# Nanobody mutations at a helix-and-strand surface of ribonuclease HII

A phenylalanine on a β-strand, flanked by helices bearing aliphatic and basic side chains, marked the nanobody site on bacterial ribonuclease HII. All structures and binding outcomes described here were computed, and none was measured.

Target sequence: MSEALFDFPDPSTLHFEGLARARGFRAIAGVDEAGRGPLAGPVVAAAVILPQQFDLAGLDDSKKLSQKERERLFPLIRAQALAIGVGFASPAEIDAINILQATLRGMSLAVKRLQLPADFLLIDGITPLPLPIAQQTLKKGDSRSLSIAAASVIAKVVRDRVMVGYDRRYPGYGFARHKGYGSREHLAAIARLGPSPLHRATFGGVREHLVRP

Starting nanobody: EVQLLESGGGEVQPGGSLRLSCAASGFTFSYSIMSWYRQAPGKQREWVSTIFNDGTTDYAESVKGRFTISRDNAKNTLYLQMSSLRAEDTAVYYCARDLFGGPYGIIIDDFFVWGQGTLVTVKP

Structure prediction before any mutation:
Amino acid sequence: MSEALFDFPDPSTLHFEGLARARGFRAIAGVDEAGRGPLAGPVVAAAVILPQQFDLAGLDDSKKLSQKERERLFPLIRAQALAIGVGFASPAEIDAINILQATLRGMSLAVKRLQLPADFLLIDGITPLPLPIAQQTLKKGDSRSLSIAAASVIAKVVRDRVMVGYDRRYPGYGFARHKGYGSREHLAAIARLGPSPLHRATFGGVREHLVRP
Amino acid sequence: EVQLLESGGGEVQPGGSLRLSCAASGFTFSYSIMSWYRQAPGKQREWVSTIFNDGTTDYAESVKGRFTISRDNAKNTLYLQMSSLRAEDTAVYYCARDLFGGPYGIIIDDFFVWGQGTLVTVKP
């Protein structure tokens, strides 16, 4: 992007996708995850390849999206994307290899599960994936790249739906409301009920309640 | 247009075997994640097995060792070889183009395409 006269934050665009296409890449995937901070549930990662001509109202301002707006955009992204891949990292995996490594593994799985193999990756954050694919990390990429913004919506909607579904399986924790985050309600429920199998045993707020016989 | 057509269901004795097929069209089959789900009468649809685009497979615990998922990319066909069938395997079996793979999909009922299903009945 050429230097601008004004230092305004831009909404998400296809700018970085276009730069990759200008370098000869043809299948550019945006990659993001949801659920690194919660005390319970999986990390969900998504990879999305968008068509070269893509316009979806509301996606370019993804940092302000409500749950209702994400749910509206989800089927539209699914209908218009060229490919979508999703990867999960379970609480047990997170506990075994830590949150960073589990997230990178989940993101790598999401890329591998694309219906169209990516030849370039735009990754939210600062850490590249351990894949032999050309890639560029973008800090706050979900507010700068439409393909990362689409991946962010996919990952968040999928994770939220998983947590709502598990609320019925593990009642009393409030998973449908707080999605596993360490709210006052959630911490009180862990203290009262003890950790569930969905809880990340190694996380602070959970490990304090594990009693060894 | 994505289309999936299951076949191969029928009645079988306990301990018997069946092979289900799913003919697929309207998408690049070889790059797709494909799954089998089943729905017993009066119950929620449940995940059975997934074959990923890299050929790796995953199975619900209740069918591990008895069912084998496979695909023939040249024929755009998904298969489920079922053996050691039990009464609890009685269900309508659905082929799906699966976005997610694995057990989390059963919580999310928003798949791109389902087939019409094929009934498997294991006699008591």
């Amino acid at each position: 992007m050429s230097e601008a006269l004004f230092d305004f934050p831009d909404p998400s665009t296809l700018h970085f996708e276009g730069l990759a296409r200008a370098r000869g890449f043809r299948a550019i995937a945006g990659v993001d995850e949801a659920g690194r901070g919660p005390l319970a549930g999986p990390v969900v990662a998504a990879a999305v390849i968008l068509p070269q001509q893509f316009d979806l109202a509301g996606l370019d301002d993804s940092k302000k999206l409500s749950q209702k707006e994400r749910e509206r955009l989800f089927p539209l992204i699914r209908a218009q994307a060229l490919a979508i891949g999703v990867g999960f990292a379970s609480p047990a995996e997170i506990d075994a290899i830590n949150i960073l490594q589990a997230t990178l593994r989940g993101m790598s799985l999401a890329v591998k599960r694309l219906q169209l193999p990516a030849d370039f990756l735009l990754i939210d954050g600062i850490t590249p994936l351990p894949l032999p694919i050309a890639q560029q990390t973008l800090k706050k990429g979900d507010s700068r790249s439409l393909s990362i913004a689409a991946a962010s919506v996919i990952a968040k909607v999928v994770r939220d739906r998983v947590m709502v579904g598990y609320d019925r399986r593990y009642p009393g924790y409030g998973f449908a409301r707080h999605k596993g985050y360490g709210s006052r309600e959630h911490l009180a429920a862990i203290a009262r009920l003890g950790p569930s199998p969905l809880h990340r045993a190694t996380f602070g707020g959970v490990r304090e309640h594990l009693v060894r016989p | 247009e994505v289309q999936l057509l299951e076949s191969g269901g029928g009645e079988v004795q306990p301990g018997g075997s069946l092979r289900l097929s799913c003919a697929a069209s309207g998408f690049t089959f070889s790059y797709s994640i494909m799954s089998w789900y089943r729905q017993a009468p009066g119950k929620q649809r449940e995940w059975v097995s997934t074959i990923f685009n890299d050929g790796t497979t995953d199975y619900a615990e209740s069918v591990k060792g008895r069912f084998t998922i496979s695909r023939d990319n040249a024929k755009n066909t998904l298969y489920l070889q079922m053996s050691s069938l039990r009464a609890e395997d009685t269900a309508v079996y659905y082929c799906a183009r699966d976005l997610f793979g694995g057990p989390y999909g059963i919580i999310i009922d928003d798949f791109f395409v389902w087939g019409q299903g094929t009934l498997v009945t294991v006699k008591p």

Numbering is sequential along each chain and follows no antibody scheme. Each trial mutated the best nanobody so far, termed the template, and was compared with it.

## Trial 1: R97S+D110N

In CDR3, R97 had no steady target contact, whereas D110 formed salt bridges with target R78 and R161. The double mutant underperformed in silico and could not be placed reliably. Loss of the acidic charge was a plausible cause, although neither mutation was tested alone.

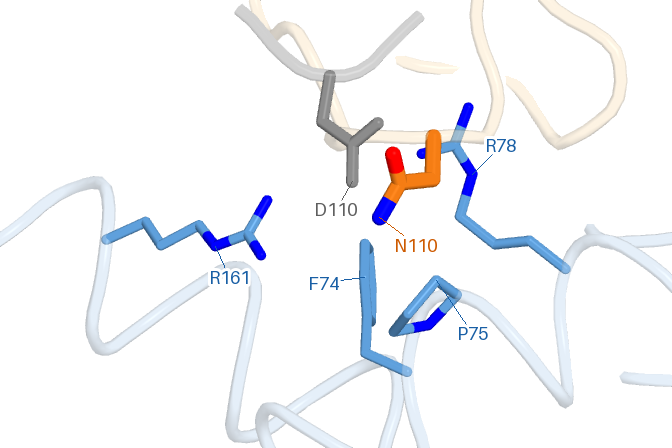
D110N laid onto the template's pose, with the old side chain gray, the new one orange and target F74, P75, R78 and R161 blue. The close-ups each come from a single predicted structure, whose polar contacts are dashed; the description keeps to bonds found in a majority of the models.

## Trial 2: F52Y+I108L

F52 in CDR2 rested on target R113, and I108 in CDR3 on target V158, R161 and V162. The score was essentially unchanged, so the template stayed. Both replacements kept the same partners, as might be expected of conservative mutations.

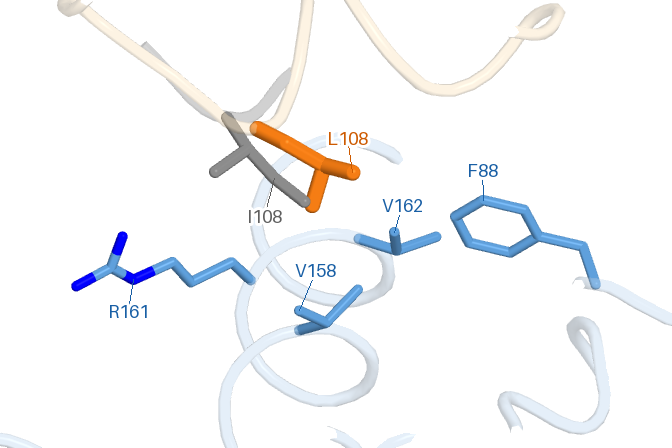
I108L beside target F88, V158, R161 and V162.

## Trial 3: Y31W+F100Q

Y31 in CDR1 lay against target Q115 and P117, and F100 in CDR3 against target V86 and V158. The calculation favored the pair, which became the template. In a shifted pose, W31 kept the same partners, Q100 only grazed target V86 and F88, and binder D110 gained packing against target F74 and R78. Either the broader ring or the repositioning could have helped, and neither mutation could be credited alone.

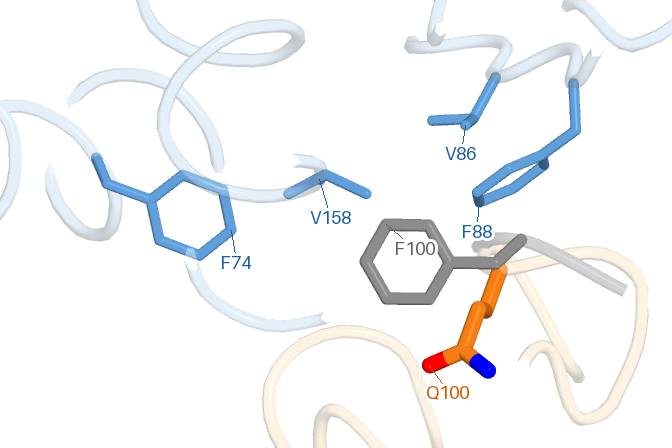
F100Q beside target F74, V86, F88 and V158.

## Trial 4: G105L

G105 in CDR3 made only glancing contact with target R169. Leucine was inferior by the score, and no dependable pose emerged. The loop may have needed glycine's backbone freedom or lacked room for a side chain.

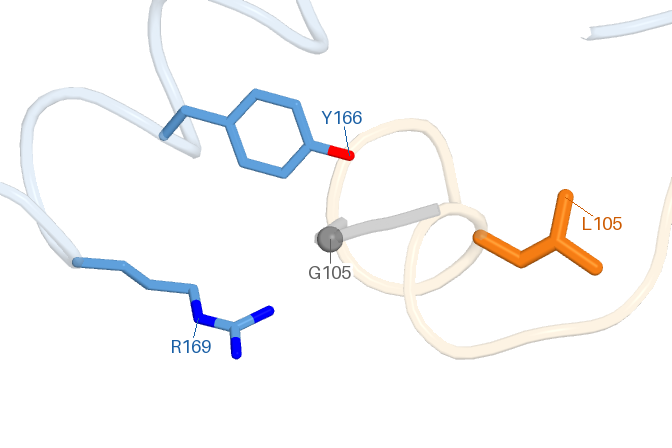
G105L laid onto the template's pose, near target Y166 and R169.

## Trial 5: G105Y

The same glycine, at the edge of target R169, was changed to tyrosine. By the model, this variant was far less likely to bind. Its pose was also uncertain, and the heavier penalty for the larger residue suggested crowding.

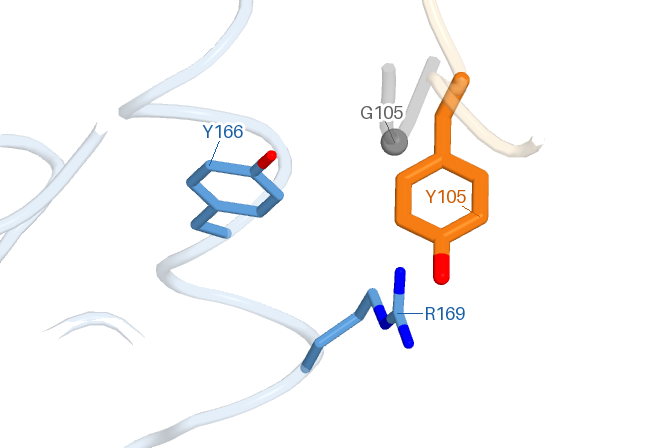
G105Y laid onto the template's pose, near target Y166 and R169.

## Trial 6: Y104F

Y104 in CDR3 leaned on target F88, the strand phenylalanine. The mutant outperformed the template in silico by a wide margin and replaced it. F104 merely brushed target R169, while binder P103 settled against target F88 and V162. Removing the hydroxyl may have let the loop sit differently, since the new ring's own contacts explained little.

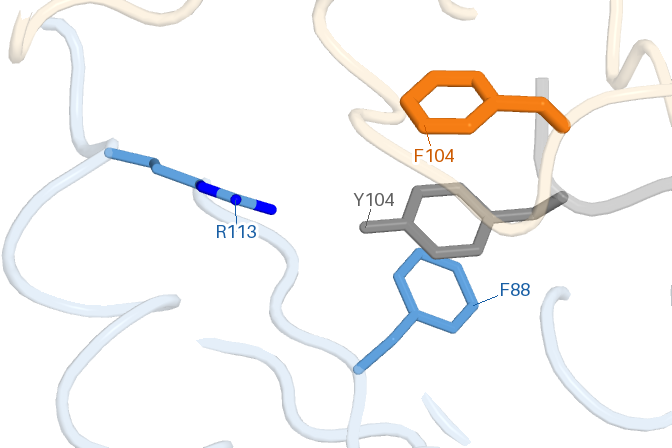
Y104F with target F88 and R113.

## Trial 7: Q100I

In the new template, Q100 lay against target F88. Isoleucine was strongly disfavored by the calculation. It kept that contact and reached target V158, but binder I33, L99 and P103 lost their contacts with target R113, Q115 and V162, respectively. Local hydrophobic packing apparently came at the expense of the wider fit.

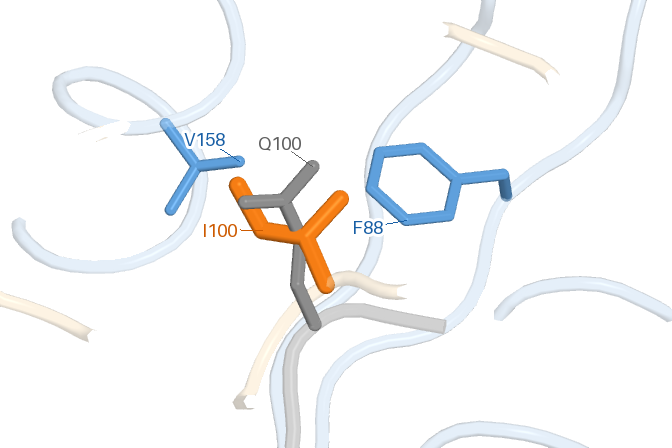
Q100I beside target F88 and V158.

## Trial 8: G102R

G102 in CDR3 scarcely reached target F88. With arginine there, the design was far inferior by the score. The side chain found no stable partner, although binder F104 gained contacts. Lost flexibility, or added positive charge near an arginine-rich surface, may have been responsible.

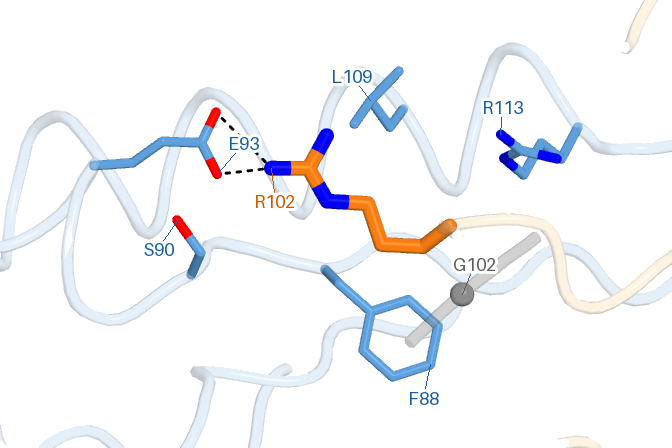
G102R with target F88, S90, E93, L109 and R113.

## Trial 9: I108W

I108 sat against V158 and R161 on a target helix. Tryptophan underperformed severely in silico, leaving no trustworthy pose. The indole was probably too large for a space that had accepted isoleucine and leucine.

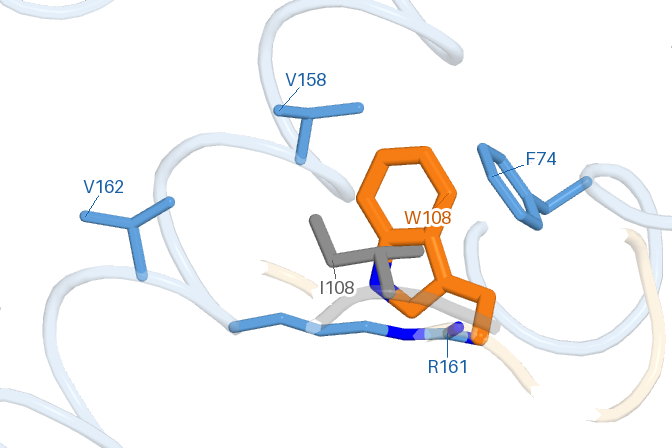
I108W laid onto the template's pose, near target F74, V158, R161 and V162.

## Trial 10: I108Y+D110Q

I108 touched target V158 and R161, while D110 met target F74, made a backbone hydrogen bond with R78 and paired with the charge of R161. The model rated the double mutant much less likely to bind and could not position it with confidence. Aromatic bulk and a lost salt bridge both echoed earlier trials, but their effects were not separable.

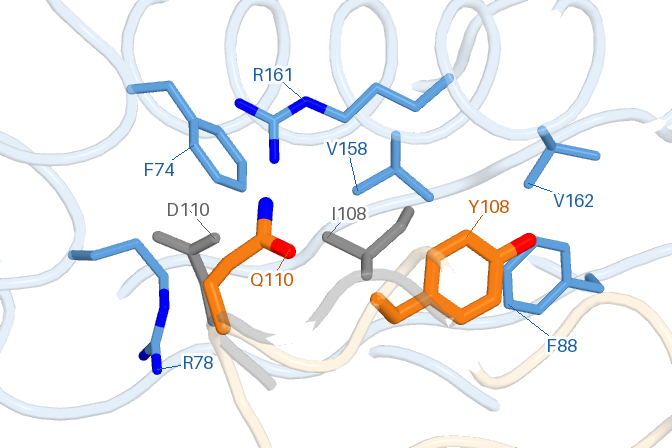
I108Y+D110Q laid onto the template's pose, near target F74, R78, V158 and R161.

## Trial 11: I33W

I33 in CDR1 rested against target R113. The calculation heavily disfavored tryptophan and gave no reliable pose. A bulky ring may not have fitted against the end of this target helix.

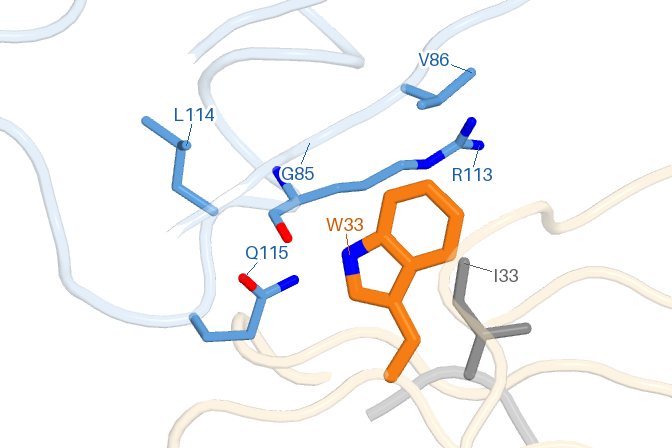
I33W with target G85, V86, R113, L114 and Q115.

## Trial 12: P103Y

P103 in CDR3 contacted target F88 and V162. The tyrosine variant was inferior by the score. Y103 lay on target S90 instead, and binder F111 left target R78. Backbone hydrogen bonds gained elsewhere apparently did not offset the loss of proline's packing or rigidity.

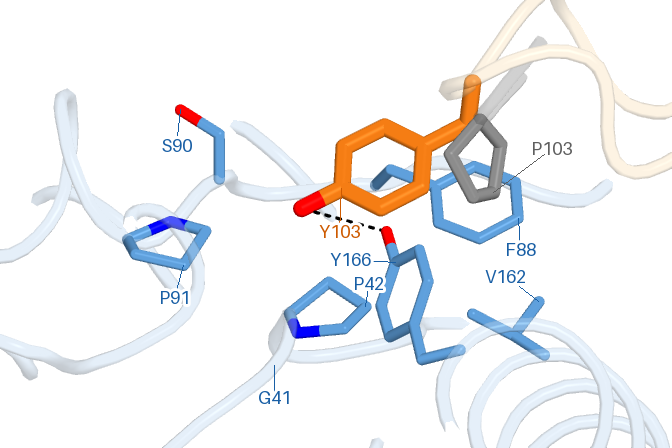
P103Y with target P42, F88, S90, V162 and Y166.

## Trial 13: I33T

I33, still against target R113, was changed to threonine. This design was more likely to bind, by the model, and became the template. T33 kept that contact and hydrogen-bonded to the backbone of target K112. Binder F52 gained target L109 and K112, and binder L99 formed a main-chain hydrogen bond with target V86, although binder P103 lost its packing. A small polar residue probably allowed a closer approach, consistent with the tryptophan result.

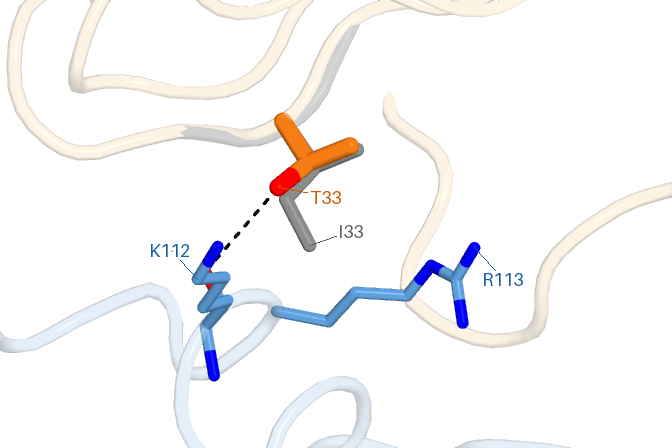
I33T near target K112 and R113, with the old binder laid onto the new pose.

## Trial 14: I106Q

I106 in CDR3 covered target V162, G165 and Y166. The calculation showed no clear preference, and isoleucine was retained. Glutamine lost target Y166 but hydrogen-bonded to the backbone of V162, plausibly an even exchange.

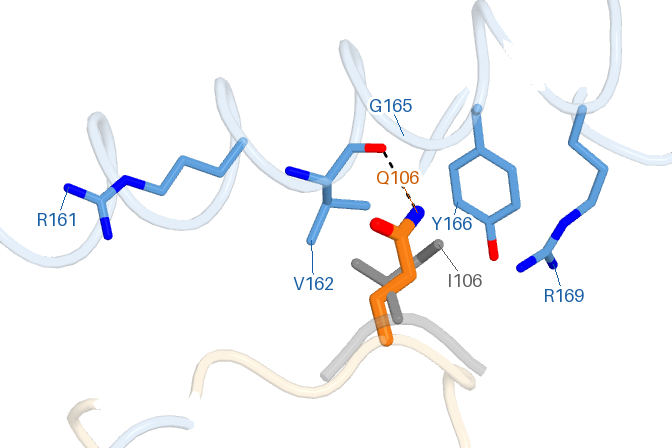
I106Q beside target V162, G165, Y166 and R169.

## Trial 15: L99F

L99 in CDR3 touched target Q115 and bonded, backbone to backbone, with target V86. Phenylalanine underperformed in silico. The ring reached target F74, R78 and I84, but the strand hydrogen bond vanished, and binder D110 lost its contact with F74 and its backbone bond to R78. The ring seemed to compete for the aspartate's patch.

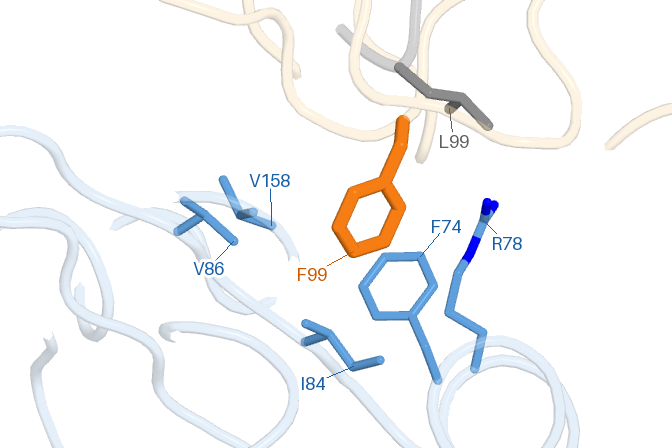
L99F near target F74, R78, I84 and V86, with the old binder laid onto the new pose.

## Trial 16: F104P

By now F104 lay against target P42, F88, S90 and Y166, with a backbone hydrogen bond to Y166. Proline was superior by the score and was carried forward. It kept only that bond and the F88 contact. An aromatic ring thus appeared dispensable, and proline may have held the loop in a suitable shape.

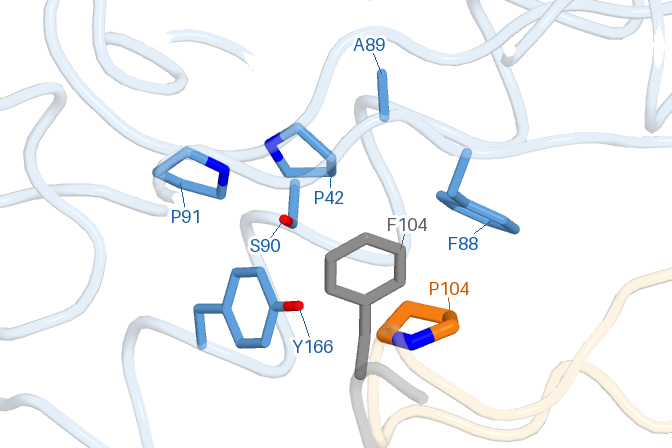
F104P with target P42, F88, S90 and Y166.

## Trial 17: L99I

L99 still touched target Q115 and bonded to the backbone of target V86. Isoleucine was disfavored by the calculation. It preserved both interactions and added target I84, while binder F111 lost target I154. The contacts gave no clear explanation, though both replacements of this leucine disturbed another CDR3 residue.

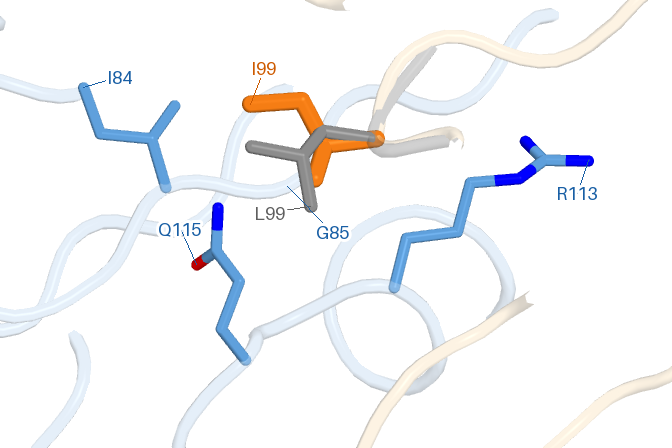
L99I beside target I84, G85, R113 and Q115.

## The combination Y31W+I33T+F100Q+Y104P

The best design overall came from trial 16 and was far superior to the start by the score.

Final sequence: EVQLLESGGGEVQPGGSLRLSCAASGFTFSWSTMSWYRQAPGKQREWVSTIFNDGTTDYAESVKGRFTISRDNAKNTLYLQMSSLRAEDTAVYYCARDLQGGPPGIIIDDFFVWGQGTLVTVKP

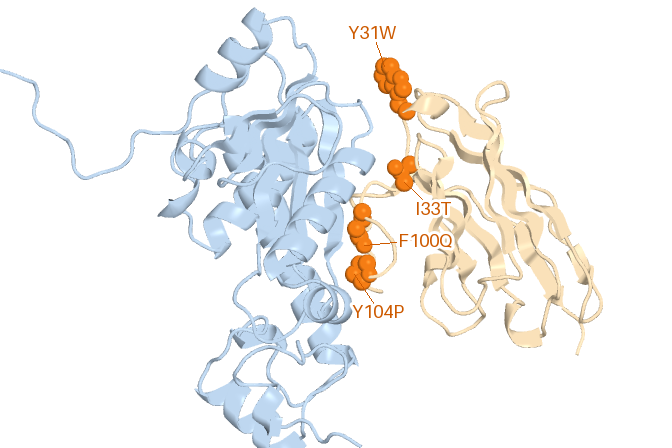
The final complex, with the target pale blue, the binder pale orange and the side chains that differ from the start as orange spheres.

In this confidently predicted interface, CDR1 and CDR2 engaged one target helix and the loop after it. The predictions favored a small hydrogen-bonding residue at binder position 33, facing target K112 and R113. Around it, aromatic W31 covered target L116 and P117, aromatic F52 lay on target L109, K112 and R113, and acidic D54, never varied, paired with target K112.

Along the target strand, the predictions favored leucine at binder position 99, with its backbone bonded to target V86, glutamine over isoleucine at 100, and proline at 104, the latter two against target F88. Across the remaining helices, they favored a medium aliphatic residue at binder position 108 on target V158. Binder D110 bridged target R78 and R161, although support for its charge came only from double mutants. Binder F111, also never varied, covered a hydrophobic patch of target F74, V86, I154 and V158, while binder position 106 accepted isoleucine or glutamine.

The predictions argued against large aromatics at binder positions 33, 99, 103 and 108, and against bulky replacements for the glycines at 102 and 105. Overall, they favored compact side chains that preserved loop shape and backbone hydrogen bonds over added hydrophobic contact alone.